# A minibinder against the GAT domain of TOM1-like protein 6

The binder covered a mostly helical surface on the GAT domain of Arabidopsis thaliana TOM1-like protein 6. Leucine, methionine and valine formed its middle, bordered by acidic side chains and an arginine, with a cluster of serines at one end.

Target sequence: EVEGLSLSSIESMRDVMDLLGDMLQAVDPSDREAVKDEVIVDLVERCRSNQKKLMQMLTSTGDDELLGRGLDLNDSLQILLAKHDAIAS

The 63-residue minibinder laid two helices across this surface.

Starting sequence: SEQELARLKGIVEKQKKEFKRLVKEYLIAKGAGDEARAKALAKQIKELLDKYEEVIRQESALD

This is the structural model for those sequences.
């Protein structure tokens, strides 16, 4: 019940991130209306929420392997969200 | 327990397959201009994401 960094949480956050990635691959990057899609908007919100949770978990984890996996995931999330933001701007 | 963890992992694997199916159907409906079907699929995707996060929370508590 304790909210901590786990392999399950990292894998689930990656799966949600990958769904957003799949949706963004179908978007014409010059068409900023395409990213207003309700599924994309929902996935972006989940990815941002997940990133906040991940950052909290990273500060409290003592497992070096999970820390490395979490930092890699955080980097991937940042890149993907920046891709979305560039299209939406 | 190991038995409960295996059950939850099975549910997660089914949900991941369902995500792929729903997203594919959603993109097809959007491309075809079938807005009623697309809206229904979007709702199903959001509901499945909510259930997925709940199952993952349960799995993480056992992990």
């Amino acid at each position: 019940e304790v909210e901590g960094l786990s392999l399950s949480s990292i894998e689930s956050m990656r799966d949600v991130m990958d769904l957003l990635g799949d949706m963004l691959q179908a978007v014409d990057p010059s068409d900023r209306e395409a990213v207003k899609d309700e599924v994309i908007v929902d996935l972006v919100e989940r990815c941002r929420s997940n990133q906040k949770k991940l950052m909290q978990m990273l500060t409290s984890t003592g497992d070096d392997e999970l820390l490395g996996r979490g930092l890699d995931l955080n980097d991937s999330l940042q890149i993907l969200l920046a891709k979305h933001d560039a299209i939406a701007s | 327990s190991e038995q409960e963890l295996a059950r939850l992992k099975g549910i997660v694997e089914k949900q991941k397959k369902e995500f792929k199916r729903l997203v594919k159907e959603y993109l097809i409906a959007k491309g075809a201009g079938d807005e009623a079907r697309a809206k229904a699929l979007a709702k199903q995707i959001k509901e499945l994401l909510d259930k997925y996060e709940e199952v993952i929370r349960q799995e993480s508590a056992l992990d």

All structures and binding effects described here were computed, not measured. Each mutant was made from and compared with the incumbent, the best design up to that point. Residues and positions belong to the binder unless marked as the target's.

## The nonpolar middle and its charged border

The predicted effect of L to I at position 27 was positive, and this mutant became the incumbent. Either side chain, on the first helix, rested against target M23 and A26. Nearby, V23 gained packing on target L19 and M23, while L49 lost target L43. Isoleucine's different branching may have seated the helix better.

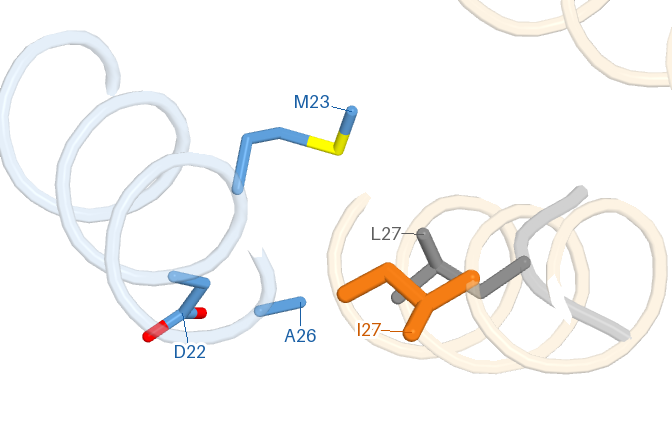
L to I at position 27, with the old side chain gray, the new one orange, and target D22, M23 and A26 blue. In every panel, a dashed line is a polar contact in that particular model; the discussion ignores those that don't recur across predictions.

Combining F to N at position 19, D to Q at 50 and E to Y at 53 was disfavored by the calculation. N19 still met target L19, but offered it a polar amide. On the second helix, D50 and E53 gave up their salt bridges to target R46. Either change could have been costly.

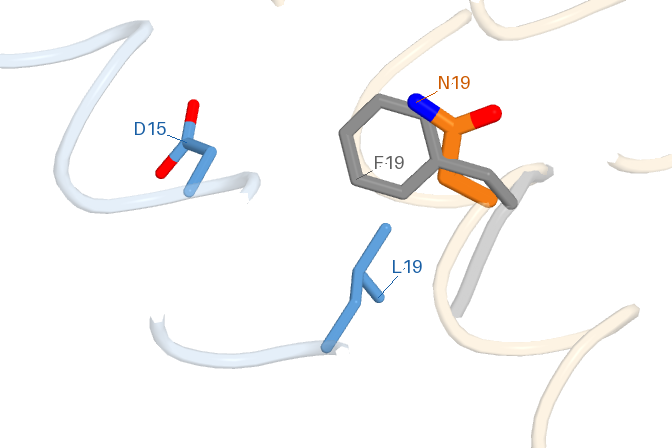
F to N at position 19, beside target D15 and L19.

For Y to V at position 26, I to R at 27 and K to N at 46, the predicted effect was strongly negative. The mutant could not be placed reliably, leaving its contacts unknown. One plausible cause was removal of the Y26 ring, which had covered target M23, D37 and V39 and hydrogen-bonded to that aspartate.

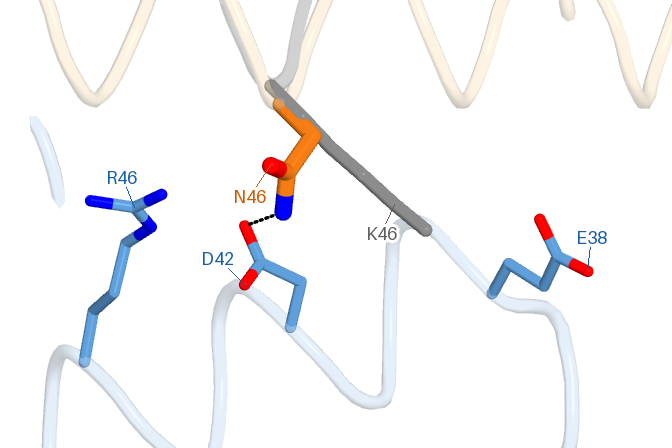
K to N at position 46, with target E38, D42 and R46.

Swapping K to I at position 46, Y to F at 52 and E to A at 59 left the prediction about level. I46 kept packing on target D42 but lost the salt bridge to target E38. F52 traded a hydrogen bond with target D15 for packing on target V16, and A59 made no lasting contact. The incumbent stayed.

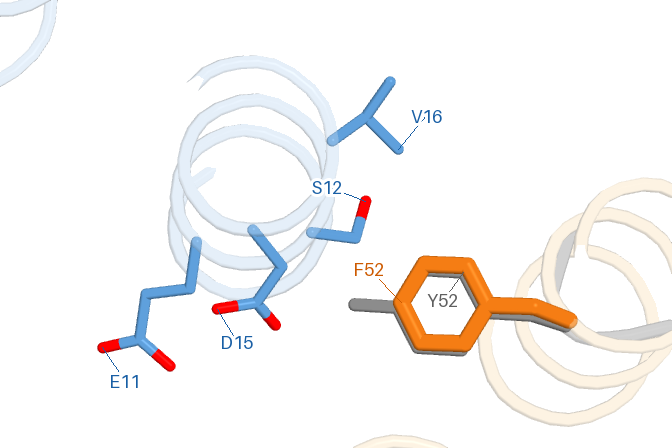
Y to F at position 52, near target S12, D15 and V16.

The calculation strongly disfavored K to L at position 20, I to Y at 27 and L to Q at 49. No dependable complex emerged. L49 had lain against target R46, so a polar replacement may have weakened that packing, though tyrosine could also have crowded target M23 and A26.

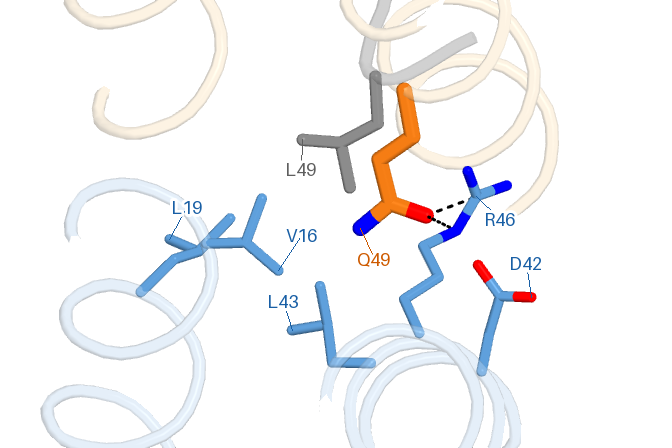
L to Q at position 49, among target L19, L43 and R46.

A mutant with I to M at position 27, D to W at 50 and E to Q at 53 had a large negative predicted effect. Its placement was uncertain. It again removed the acids that had paired with target R46, suggesting that this arginine needed a countercharge, although no swap was isolated.

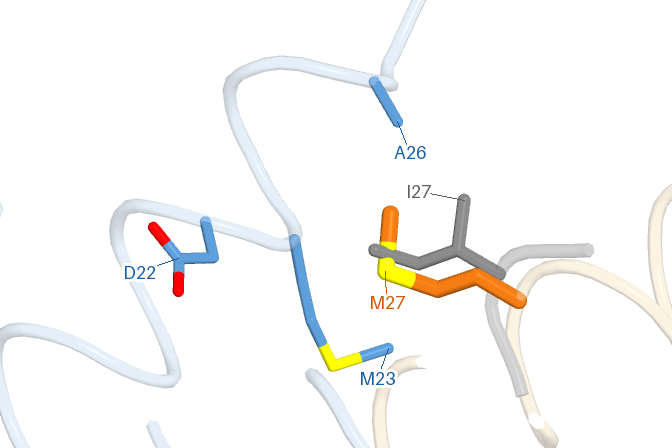
I to M at position 27, facing target D22, M23 and A26.

K to A at position 46 with Y to F at 52 was disfavored by the calculation. A46 kept a backbone hydrogen bond to target R46 but lost target E38 and D42, and V23 came away from target L19 and M23. F52 packed on target S12, D15 and V16. Since F52 had been tolerated alongside I46 and A59, the short side chain at 46 was the likelier cause.

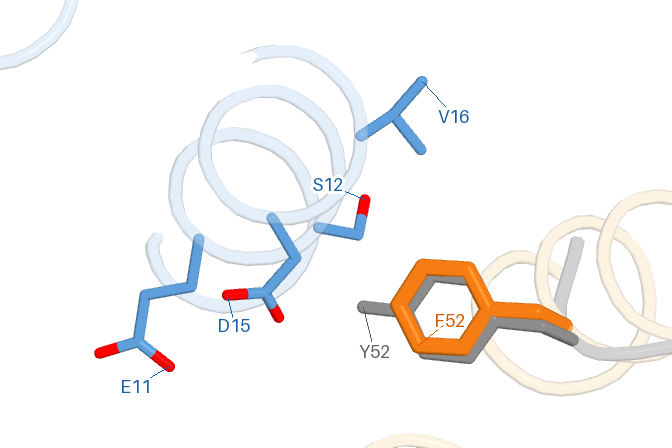
Y to F at position 52, with target E11, S12, D15 and V16.

## Around target D15 and the serine cluster

The predicted effect was negative for K to Q at position 16 with K to H at 39. Q16 replaced packing and a salt bridge at target D15 with a hydrogen bond. H39 hydrogen-bonded to target E38, which the lysine had only grazed, but that gain apparently did not compensate.

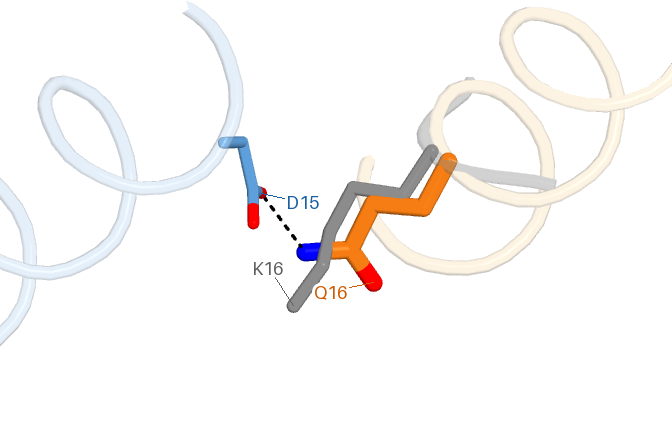
K to Q at position 16, opposite target D15.

On its own, E to N at position 59 was disfavored by the calculation. The glutamate had only brushed target S8, and the asparagine held no steady contact. Elsewhere, V23 lost target L19 while other packing appeared. These contacts did not explain the decline.

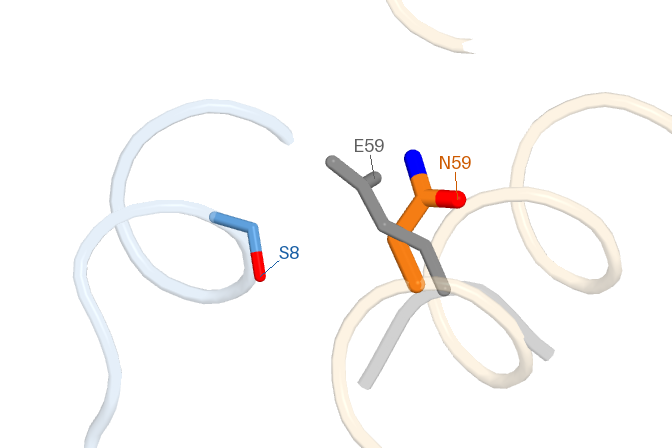
E to N at position 59, near target S8.

V to L at position 12 with I to T at 56 was about neutral in the calculation and was not kept. Position 12 made no stable target contact in either form. T56 preserved the packing on target S12 and added a hydrogen bond, a natural pairing of hydroxyls that brought no net gain here.

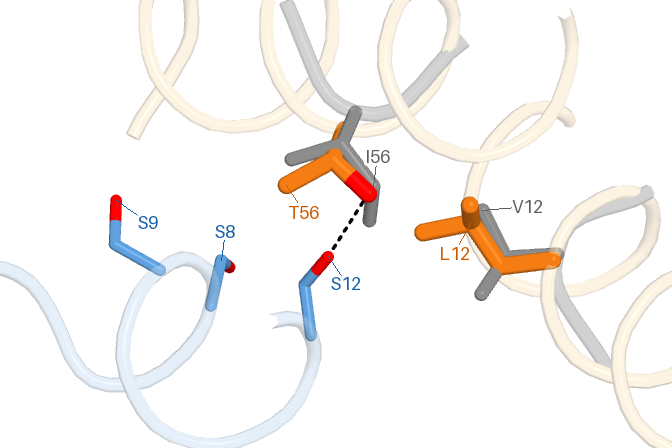
I to T at position 56 and V to L at 12, with target S8, S9 and S12.

The calculation favored V to L at position 12, F to L at 19 and D to E at 63, and all were carried forward. L12 still lacked a steady contact, binder L19 packed on target L19 as phenylalanine had, and L49 regained target L43. At the binder's tip, D63 had scarcely reached target S8, whereas the longer E63 hydrogen-bonded to target S6 and S8. Added reach or a better nonpolar fit could have helped.

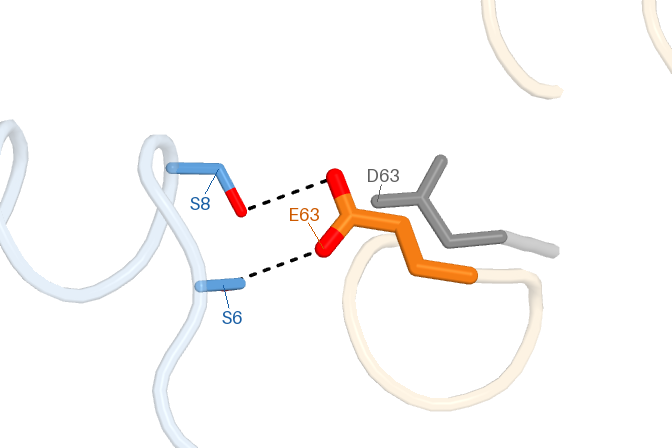
D to E at position 63, beside target S6 and S8.

## The helix from target S12 to A26

Together, K to Y at position 16, I to F at 45 and I to N at 56 made little predicted difference, so the incumbent stood. Y16 exchanged the salt bridge with target D15 for a hydrogen bond to its backbone. F45 extended packing from target V39 to target L19 and L43, and N56 hydrogen-bonded to target S12. Packing lost by V23 and L49 may have offset these gains.

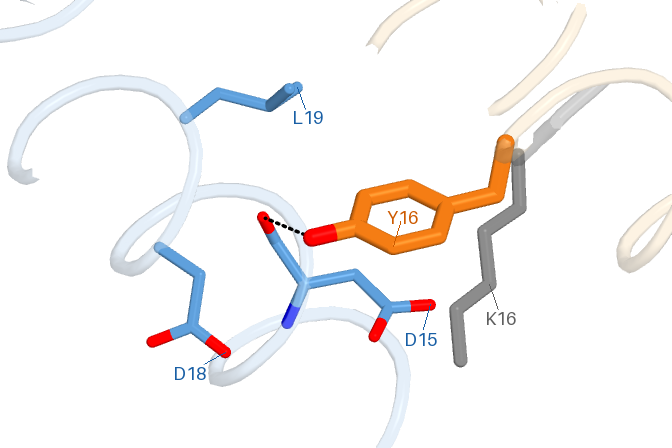
K to Y at position 16, alongside target D15, D18 and L19.

The calculation was indifferent to K to W at position 20, V to M at 23 and I to K at 27, and none was retained. W20 spread over target D18, L19 and D22, and binder M23 additionally reached target L43. K27 lost target A26 but kept target M23 and formed a salt bridge with target D22. Broader contact did not improve predicted binding.

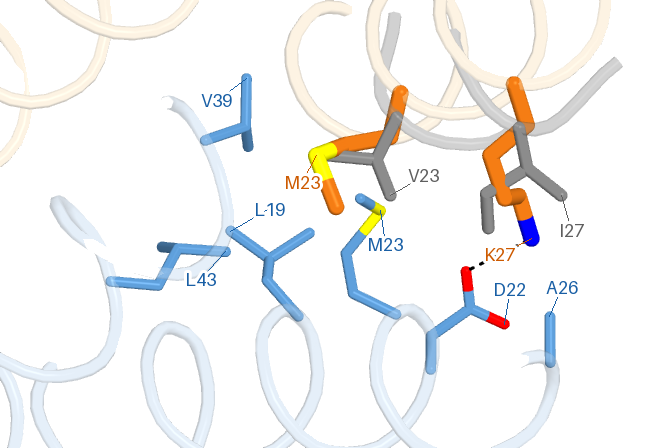
V to M at position 23 and I to K at 27, with target L19, D22, M23 and L43.

Y to L at position 52 had essentially no predicted effect and was set aside. Tyrosine had packed on target S12 and V16 and hydrogen-bonded to target D15, while leucine only skimmed target V16. K16 picked up target S12, perhaps making up the difference.

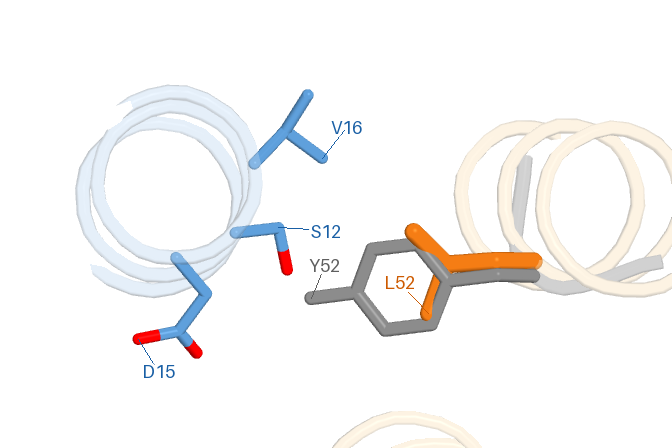
Y to L at position 52, facing target S12, D15 and V16.

Pairing Y to F at position 52 with I to T at 56 had a slightly positive predicted effect, making this mutant the incumbent. F52 lost the hydroxyl's hydrogen bond but packed across target S12, D15 and V16, and T56 added a hydrogen bond to target S12. Each swap had appeared earlier without a net gain, so the small benefit may have depended on their pairing or background.

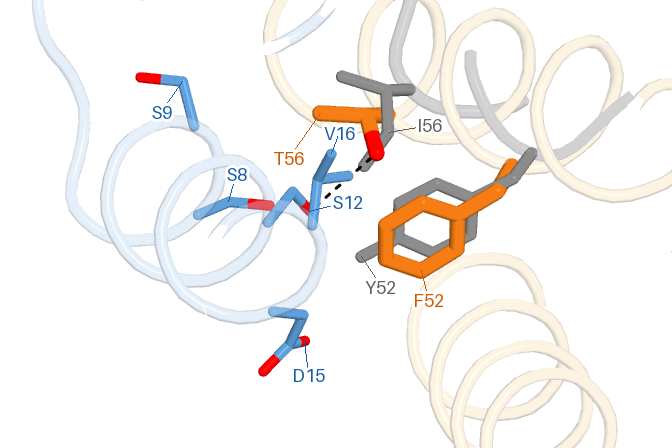
Y to F at position 52 and I to T at 56, near target S12, D15 and V16.

## The acidic edge around target D37

The prediction hardly moved with Y to H at position 26, A to M at 42 and E to Q at 53, and the incumbent remained. H26 reproduced tyrosine's packing and its hydrogen bond to target D37, while M42 added target V39. Q53 held target R46 by a hydrogen bond instead of a salt bridge, and the bridges to target D37 and E38 also disappeared. The extra packing may have balanced these losses.

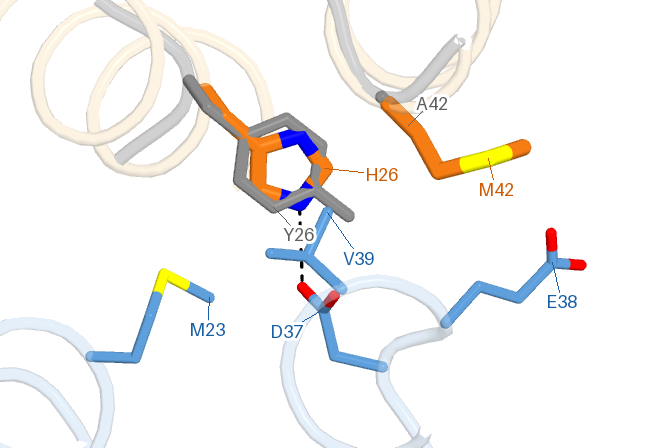
Y to H at position 26 and A to M at 42, with target M23, D37, E38 and V39.

K to N at position 30 was neither favored nor disfavored by the calculation and was not adopted. A hydrogen bond replaced the salt bridge to target D37, suggesting that a neutral polar partner sufficed there.

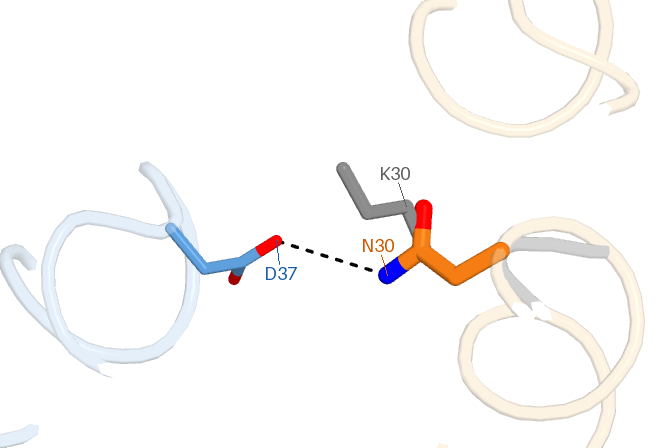
K to N at position 30, beside target D37.

With Y to L at position 26, I to R at 45 and E to N at 63, the predicted effect was strongly negative. The modelled arrangement was too uncertain to interpret. Losing the ring at 26, or introducing a charge where I45 had packed on target V39, could have disrupted the interface.

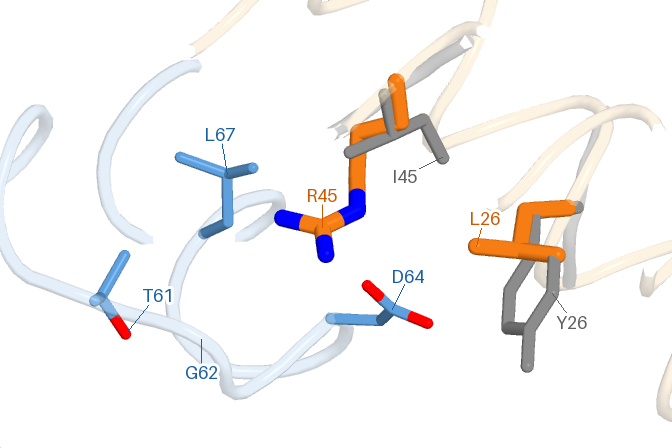
Y to L at position 26 and I to R at 45, with the old binder laid onto the new pose and target T61, G62, D64 and L67 drawn.

## The interface as a whole

The best design carried V to L at position 12, F to L at 19, L to I at 27, Y to F at 52, I to T at 56 and D to E at 63. The calculation strongly favored it over the start and modelled its interface with confidence.

Final sequence: SEQELARLKGILEKQKKELKRLVKEYIIAKGAGDEARAKALAKQIKELLDKFEEVTRQESALE

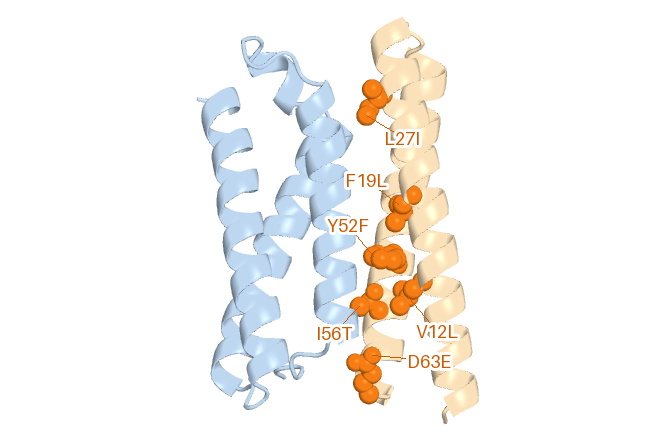
The whole final complex, with the target pale blue, the binder pale orange and side chains that differ from the start as orange spheres.

The predictions favored nonpolar side chains at binder positions 19, 23, 27, 45 and 49, covering target L19, M23, V39 and L43. Isoleucine over leucine at 27 was the only gain isolated to one swap. Position 26 appeared to need a ring able to hydrogen-bond to target D37, either tyrosine or histidine.

Around that core, the favored design set K16 against target D15, a long side chain at 46 against target E38 and D42, and acids at 50 and 53 against target R46, though glutamine at 53 was tolerated with D50 present. Toward the serine cluster, it combined F52 with hydrogen-bonding T56, E59, S60 and E63. Position 30 also accepted asparagine, and 52 accepted leucine.

The predictions argued against asparagine at 59. Less certainly, because these swaps came in combinations, they also argued against aliphatic residues at 26, polar or charged residues at 19, 45 or 49, glutamine at 16, alanine at 46, and removing the acids at 50 and 53 together.